# Mutating an antibody against CorC, one residue at a time

CorC is a bacterial protein associated with magnesium and cobalt efflux. The sequence used here may represent a single domain of it.

Target: MSSSSGEIEDEYDEEEDIDFRQLSRHTWTVRALASIEDFNDAFDTHFSDEEVDTIGGLVMQAFGHLPARGESIDIDGYQFKVAMADSRRIIQVHVKLPDDAPQPKLEE

The binder was an antibody Fv, made of the variable domains of a heavy chain (HC) and a light chain (LC).

Starting design: VH: EVQLVESGGGLVQPGGSLRLSCVASGLTDDTLAMSWVRQAPGKGLEWVSAIIVNVDKTYYSDSVKGRFTISRDSSMNTLYLQMDSLRVEDTAVYFCARGLDLILRKNRLIPGGLDYWGQGTLVTVSS VL: QSVVTQPPSVSAAPGQKVTISCSGGSFDDGDYFVSWYQQLPGTAPKLLIYDNSKRASGIPDRFSGSKSGTSATLDITGLQTGDEADYYCGTNGDGSSFWVFGGGTKLTVL

This is the structural model for those sequences.
Amino acid sequence: MSSSSGEIEDEYDEEEDIDFRQLSRHTWTVRALASIEDFNDAFDTHFSDEEVDTIGGLVMQAFGHLPARGESIDIDGYQFKVAMADSRRIIQVHVKLPDDAPQPKLEE
Amino acid sequence: EVQLVESGGGLVQPGGSLRLSCVASGLTDDTLAMSWVRQAPGKGLEWVSAIIVNVDKTYYSDSVKGRFTISRDSSMNTLYLQMDSLRVEDTAVYFCARGLDLILRKNRLIPGGLDYWGQGTLVTVSS
Amino acid sequence: QSVVTQPPSVSAAPGQKVTISCSGGSFDDGDYFVSWYQQLPGTAPKLLIYDNSKRASGIPDRFSGSKSGTSATLDITGLQTGDEADYYCGTNGDGSSFWVFGGGTKLTVL
């Protein structure tokens, strides 16, 4: 049985409103709680949200287990690297876009 | 390490033109947004112009709109500010500065803080 | 254009704490982020704080920032004579504006 020590991670609440932050031309910080629908809309992708609703869920499903910080996996040419995680969940990933991926759509 | 070096300042008469350059050097090509910020003698910082590099979207303060043009040369990693129809009140030290990151909210890119600054180049507009 | 207001000056003794305020009508909106800059005499500005409260690389933890309501603050503890400088807050603009700075605060260490 897991200990209760991994139940609360209040220190991460400061950034809970920020789903997508661009770090470089092709690299983004993505909040694990960001919805797959919002990610698809922003990046013109088609990841399925039938089984999971969030990017953290998508990444965890692709790993098949709770990954550690620094682990990465490719999903459809997008590299997801775990940037922050606690004992129960992924908090934040870094996403490297394919070189030919479109840039996010912007308001006109 | 990232370094920004401005050049092209000098003395010019009202109505004249100058072109400022800012050369960025360093380890990374991740520059996402660049700004020009000016400081008149004895005054505070005033944002002048910015460019979001990925989408070539430009912004100008109302005080320079229609007179100044920001541009860049990606192959040379150089930012420019073309200043036309200069006025005495444009007298200032002009800094170039790099944006730290961009936040995407509902298809709007929100600039983060300005994390690297050049040492500035002085523009003096007087007769 | 957005107006961002700072007191023109503050002072405190070495070793003390000082708080520099920055007021903006849009600051209670989650789409506005405050950053703080130090400008030592005769030098370029230097980023201290970004995203309201995050320290830039190499900035000691005696510098801290926060944003609440329409106000943001920069706190400096353990004041040193080398902290004597002008301090600016900045934030993203609204509409067609990209950025706006406060008017600056001169910190004197007495």
């Amino acid at each position: 049985m897991s200990s209760s020590s991994g139940e609360i991670e209040d220190e991460y609440d400061e950034e809970e409103d920020i789903d997508f932050r661009q770090l470089s031309r092709h690299t983004w910080t993505v909040r694990a709680l960001a919805s797959i629908e919002d990610f698809n809309d922003a990046f013109d992708t088609h990841f399925s949200d039938e089984e999971v609703d969030t990017i953290g869920g998508l990444v965890m499903q692709a790993f098949g287990h709770l990954p550690a910080r620094g682990e990465s996996i490719d999903i459809d040419g997008y590299q997801f690297k775990v940037a922050m995680a606690d004992s129960r969940r992924i908090i934040q990933v870094h996403v490297k876009l394919p070189d030919d991926a479109p840039q996010p759509k912007l308001e006109e | 390490e990232v370094q920004l070096v401005e050049s092209g300042g000098g003395l010019v008469q009202p109505g004249g033109s100058l072109r400022l350059s800012c050369v960025a050097s360093g380890l990374t090509d991740d520059t996402l947004a660049m700004s020009w910020v000016r400081q008149a003698p004895g005054k505070g910082l005033e944002w002048v112009s910015a460019i979001i590099v990925n989408v070539d979207k430009t912004y100008y303060s109302d005080s320079v709109k229609g007179r100044f043009t920001i541009s860049r040369d990606s192959s040379m990693n150089t930012l420019y500010l073309q200043m036309d129809s200069l006025r005495v009140e444009d007298t200032a030290v002009y800094f170039c500065a790099r944006g730290l990151d961009l936040i995407l909210r509902k298809n709007r890119l929100i600039p983060g803080g300005l994390d690297y600054w050049g040492q500035g180049t002085l523009v003096t507009v007087s007769s | 254009q957005s107006v961002v207001t700072q007191p023109p000056s503050v002072s405190a003794a070495p070793g003390q704490k000082v708080t520099i305020s920055c007021s903006g009508g849009s600051f209670d909106d989650g789409d506005y982020f405050v950053s703080w800059y130090q400008q030592l005499p005769g030098t370029a500005p230097k980023l201290l704080i970004y995203d309201n409260s995050k320290r830039a690389s190499g900035i000691p933890d005696r510098f801290s920032g926060s944003k609440s309501g329409t106000s943001a603050t920069l706190d400096i503890t353990g004041l040193q004579t080398g902290d004597e400088a002008d301090y600016y807050c900045g934030t993203n603009g609204d509409g067609s504006s990209f950025w706006v700075f406060g008017g600056g605060t001169k910190l004197t260490v007495l």

The site on CorC included a strand running from F20 to S24, the loop before it containing I18, nearby W28 and A42, and the tail from Q103 to E107. Numbering runs sequentially along each chain rather than following an antibody scheme, and residues without an HC or LC label belong to the target. All structures and binding outcomes here were computed, not measured. Each variant was built on the best design so far, called the current lead, and compared with it.

## Along the strand, from R21 to R25

HC D101N altered an aspartate in CDR-H3 that packed against R21 and formed a salt bridge with it. If tested, this variant was expected to come out behind the current lead, then still the starting design. The asparagine stayed against R21 and hydrogen-bonded to it. Keeping the aspartate's bulk while giving up its charge was probably a poor trade.

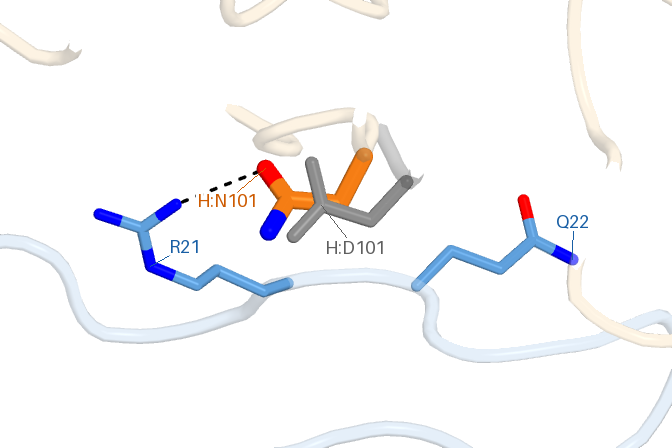
HC D101N beside R21 and Q22, with the old side chain in gray, the new one in orange and target residues in blue. Dashes in these pictures mark polar contacts in a single prediction; the text counts only contacts that most of the models share.

HC D30L replaced a CDR-H1 aspartate that only grazed S24. The modelled interaction gained strength, and this variant became the current lead. The leucine merely brushed R25, while HC N54 moved from Q103 to R25 and LC K54 lost a salt bridge to E15. These contacts did not clearly explain the gain, though removing a negative charge near an acidic target may have helped.

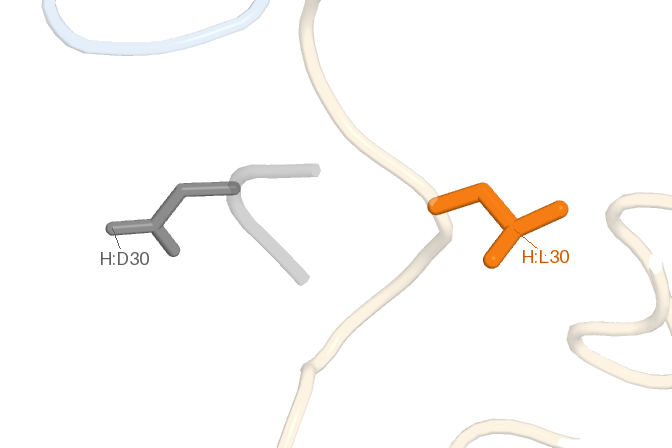
HC D30L, with the old binder laid onto the new pose and no target residue close enough to be drawn.

HC L32P changed a leucine that lay across Q22, L23 and S24. Predicted affinity was far lower than the current lead's. The proline still touched Q22 and L23 but missed S24, and new contacts from HC T31 to R25 did not compensate. Proline's short reach and constrained backbone likely suited this loop poorly.

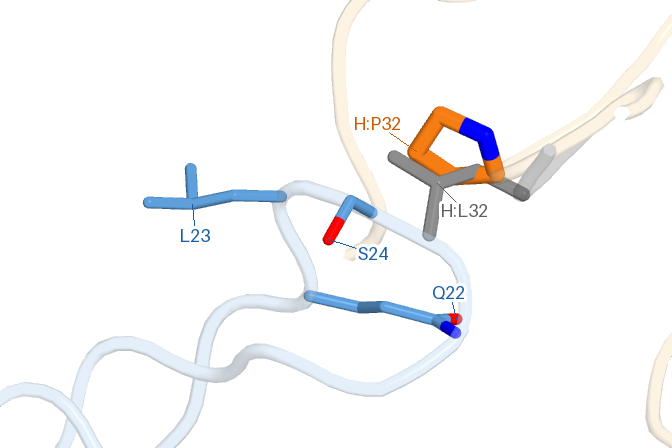
HC L32P near Q22, L23 and S24, with the old binder laid onto the new pose.

HC N54S shortened a CDR-H2 residue that rested on R25 and hydrogen-bonded to its backbone. With the current lead as the baseline, computed affinity held steady, and the mutation was not kept. The serine made only glancing contact with Q103, suggesting that the hold on R25 had contributed little.

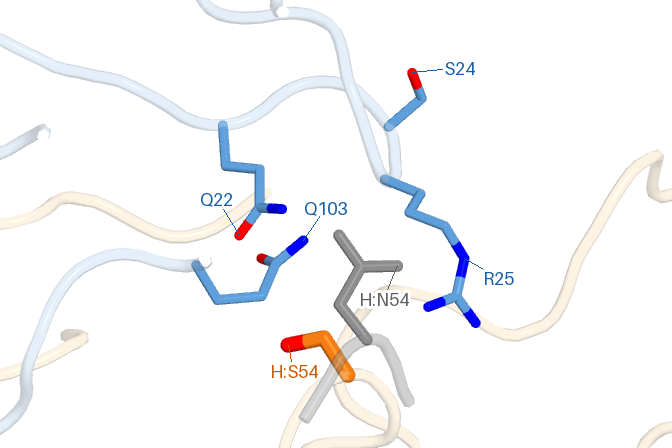
HC N54S with Q22, S24, R25 and Q103.

## CDR-L2 and the acidic N-terminal segment

LC S53Y put a large aromatic residue where serine had no consistent contact with CorC. Next to the current lead, the variant was predicted to bind about equally well, so the serine stayed. The tyrosine lay against E11 and hydrogen-bonded to its backbone. Such highly charged segments are often flexible, which could make contacts with them worth little.

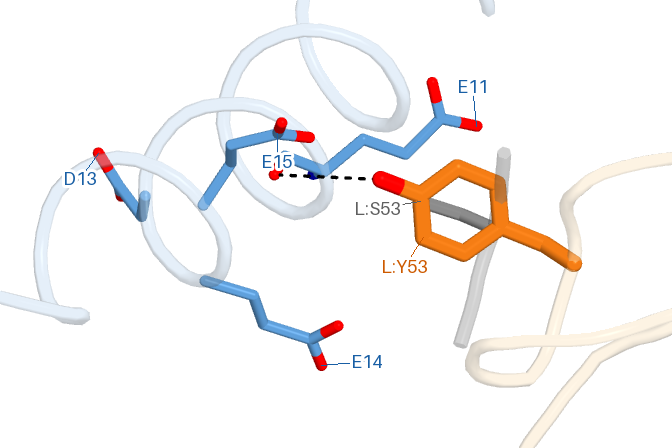
LC S53Y with E11, D13, E14 and E15.

## CDR-H3 between F20, W28 and the tail

HC L104S replaced a leucine that packed against F20, W28 and P104 while its backbone hydrogen-bonded to that of F20. By the model's reckoning, this was a far weaker binder than the current lead. No reliable binding pose emerged. A small polar side chain presumably left the hydrophobic pocket unfilled.

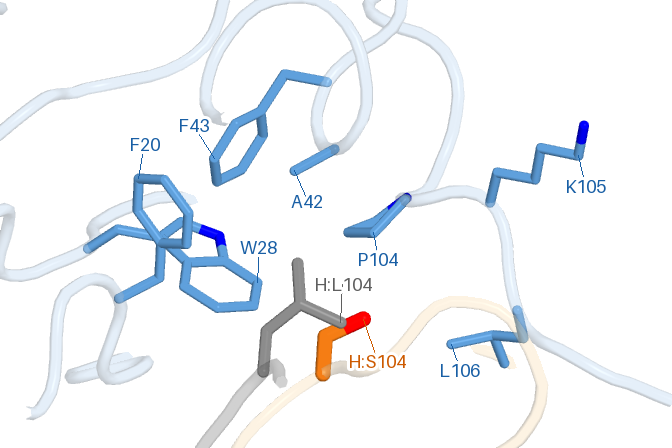
HC L104S laid onto the earlier design's pose, among F20, W28, A42, F43, P104, K105 and L106.

HC L104V swapped the same leucine for a shorter hydrophobic residue. In a test, it would be expected to fall far behind the current lead. Again the model could not place the antibody with confidence. Hydrophobicity alone seemed insufficient, perhaps because valine lacks the reach and branches close to the backbone.

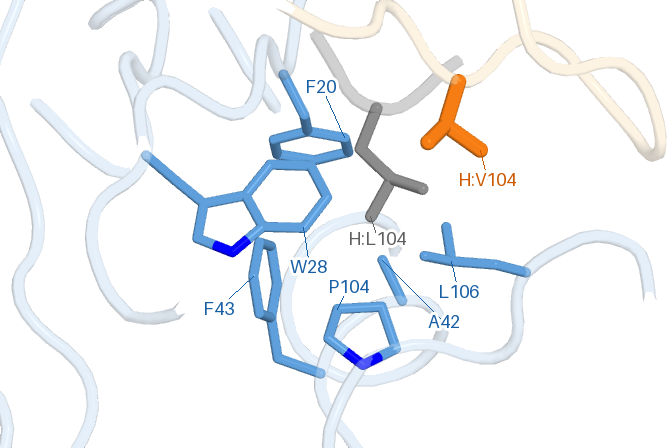
HC L104V with F20, W28, A42, F43, P104 and L106.

HC L104Y offered that pocket an aromatic ring in place of the leucine. The interaction was predicted to strengthen, and the variant, now carrying HC D30L/L104Y, became the current lead. The tyrosine preserved the leucine's contacts, extended to A42, K105 and L106, and hydrogen-bonded to the K105 backbone. Elsewhere, LC N52 picked up a hydrogen bond to E14. The ring likely filled the pocket more completely, tying the target's strand and tail to one side chain.

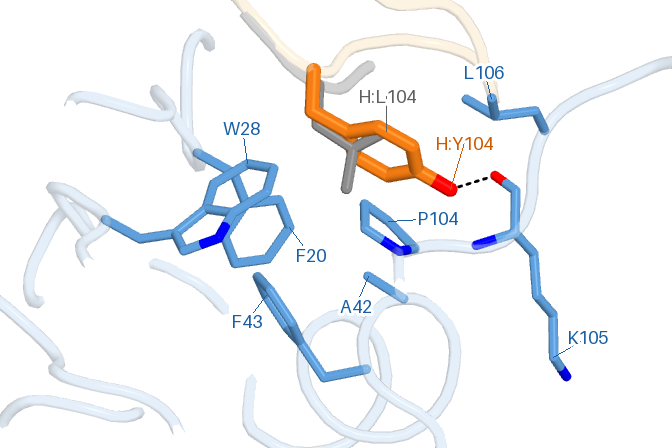
HC L104Y with F20, W28, A42, F43, P104, K105 and L106.

HC N107G removed a side chain that leaned on L106 and E107, at a position that also paired backbone to backbone with E107. Computed affinity was similar to the current lead's, and the asparagine was retained. The glycine lost the packing but kept the hydrogen bond, so the backbone was probably what mattered here.

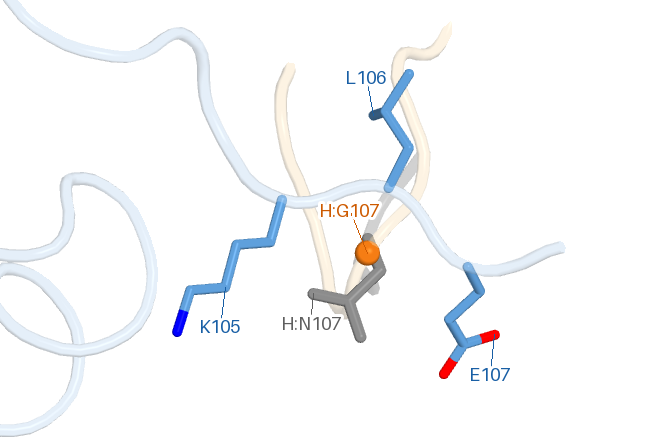
HC N107G beside K105, L106 and E107.

## The flanks of the site

LC D51R reversed the charge of an aspartate that formed a salt bridge with R21 but also sat near the like-charged E15. Modelled affinity stayed about at the baseline set by the current lead, which remained in place. The arginine packed against R21 despite their shared positive charge. With both acidic and basic neighbors, either charge may have brought offsetting gains and costs.

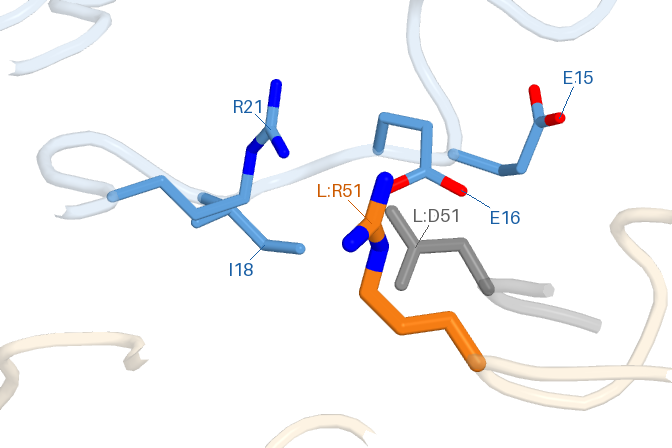
LC D51R with E15, E16, I18 and R21.

HC R108Y replaced a CDR-H3 arginine that lay against E107. Next to the current lead, this variant was predicted to bind far worse. It yielded no trustworthy pose. The lost contact seemed too modest to explain that, although arginine may have complemented the acidic tail or supported the loop's shape.

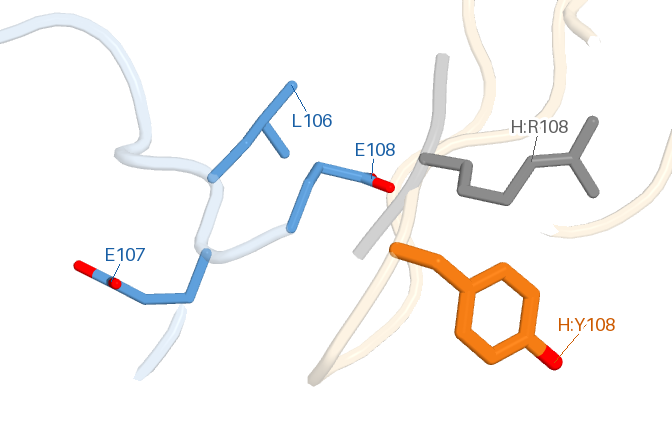
HC R108Y near L106, E107 and E108.

HC N107V introduced a branched hydrophobic residue where asparagine touched L106 and E107 and made its backbone hydrogen bond. The model judged it a much weaker binder than the current lead and found no dependable pose. Since glycine had been tolerated, lost side-chain packing was an unlikely cause. Asparagine and glycine both readily adopt turn conformations that valine resists, so the loop may have been distorted.

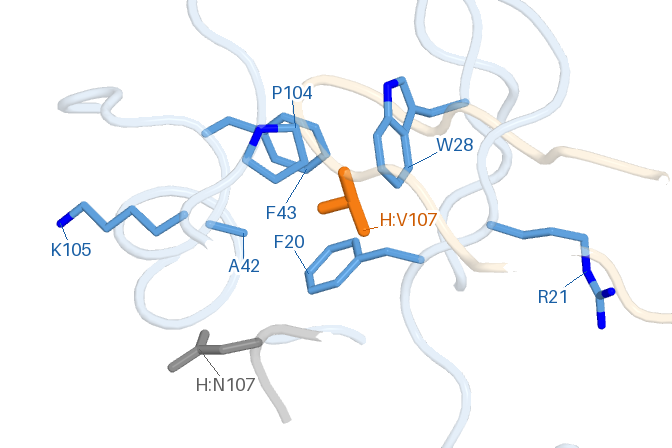
HC N107V laid onto the earlier design's pose, with F20, R21, W28, A42, F43, P104 and K105.

LC S53T added a methyl group to the CDR-L2 serine that had no regular partner on CorC. If tested, it was expected to come out about level with the current lead, and it was not carried forward. The threonine only skimmed Y12, apparently too lightly to matter.

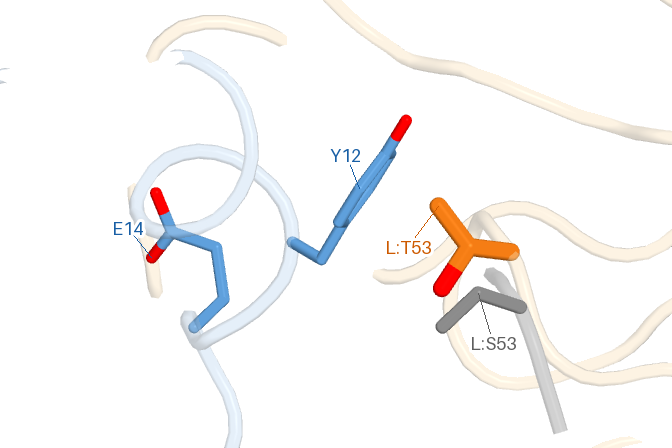
LC S53T near Y12 and E14.

## CDR-H3 along the strand

HC D101G removed the side chain that packed on R21 and formed a salt bridge with it. The computed interaction grew stronger, making HC D30L/D101G/L104Y the current lead. The pose shifted: the glycine's backbone hydrogen-bonded to R21, and LC D51 gained packing on I18 while keeping its own salt bridge to R21. HC Y104 no longer packed on K105. Glycine may have supplied room and flexibility for a better fit, something asparagine could not offer in return for the lost charge.

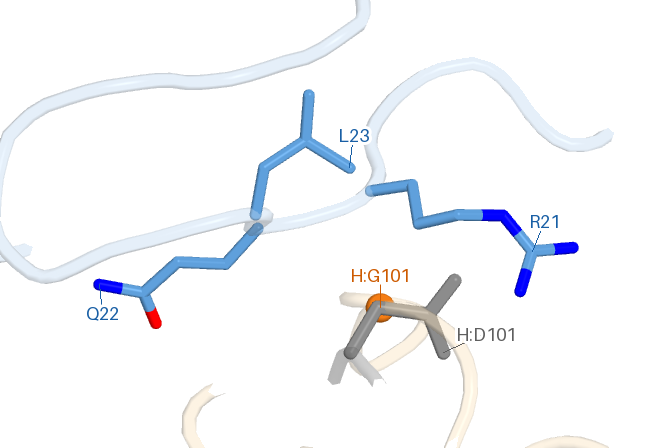
HC D101G with R21, Q22 and L23.

HC L102S changed a leucine whose contact with CorC was a backbone-to-backbone hydrogen bond with Q22. Predicted affinity was lower than the current lead's. That bond survived, but HC N107 lost its packing on L106. The contacts offered no clear explanation, though the leucine may have braced CDR-H3 from within the antibody.

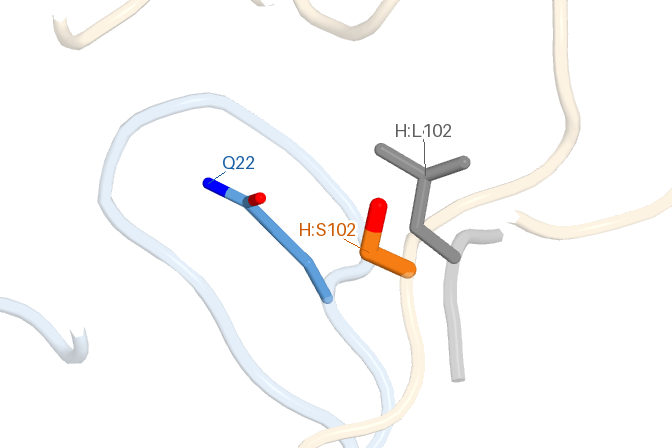
HC L102S beside Q22.

## The light chain near I18 and the acidic segment

LC F33L replaced a CDR-L1 phenylalanine that rested against I18. Relative to the current lead, the mutation sharply lowered predicted affinity. The leucine made no lasting contact with the target. The broad ring was probably needed to reach and cover I18.

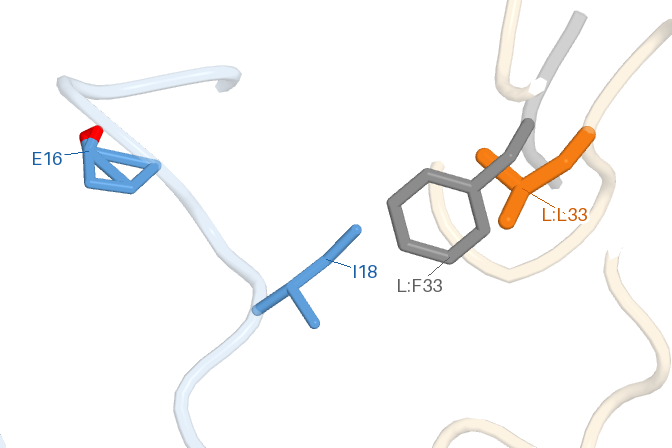
LC F33L with E16 and I18.

LC S53R placed a positive charge on the otherwise unengaged CDR-L2 position. Next to the current lead, it was modelled as binding about equally well, and it was not adopted. The arginine formed a salt bridge with D13. As with tyrosine and threonine here, the new contact seemed to add little, perhaps because it was exposed to solvent.

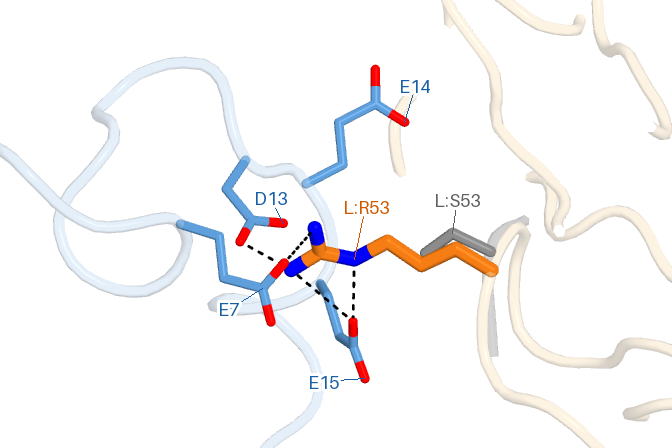
LC S53R with E7, D13, E14 and E15.

## What CorC wants from a binder

The best design overall was HC D30L/D101G/L104Y, with the light chain unchanged. It was predicted to bind far better than the starting design, through a confidently modelled interface.

Final design: VH: EVQLVESGGGLVQPGGSLRLSCVASGLTDLTLAMSWVRQAPGKGLEWVSAIIVNVDKTYYSDSVKGRFTISRDSSMNTLYLQMDSLRVEDTAVYFCARGLGLIYRKNRLIPGGLDYWGQGTLVTVSS VL: QSVVTQPPSVSAAPGQKVTISCSGGSFDDGDYFVSWYQQLPGTAPKLLIYDNSKRASGIPDRFSGSKSGTSATLDITGLQTGDEADYYCGTNGDGSSFWVFGGGTKLTVL

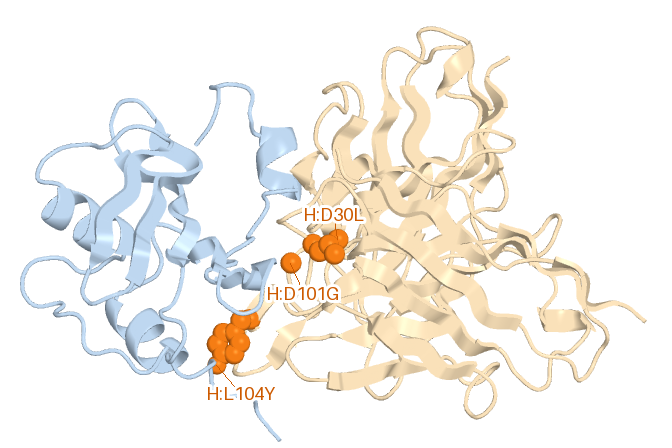
The final complex, with CorC in pale blue, the antibody in pale orange and side chains that differ from the start as orange spheres.

The predictions favored a CDR-H3 that paired its backbone with F20, Q22 and E107 and placed a large aromatic side chain, tyrosine at HC 104, against F20, W28, A42 and the tail. Around that core, they favored phenylalanine at LC 33 to cover I18 and leucine at HC 32 to span Q22 to S24. They also preferred glycine at HC 101, leucine at HC 30 and HC 102, a turn-friendly residue at HC 107, and arginine over tyrosine at HC 108.

The changes to avoid, on these predictions, were smaller side chains at HC 104 or LC 33, proline at HC 32, valine at HC 107, asparagine at HC 101 and serine at HC 102. Added contacts from LC 53 to the acidic N-terminal segment brought no clear computed benefit, and neither salt bridge to R21 appeared essential when removed singly. The model rewarded a filled pocket and a well-fitting loop more consistently than charge pairing.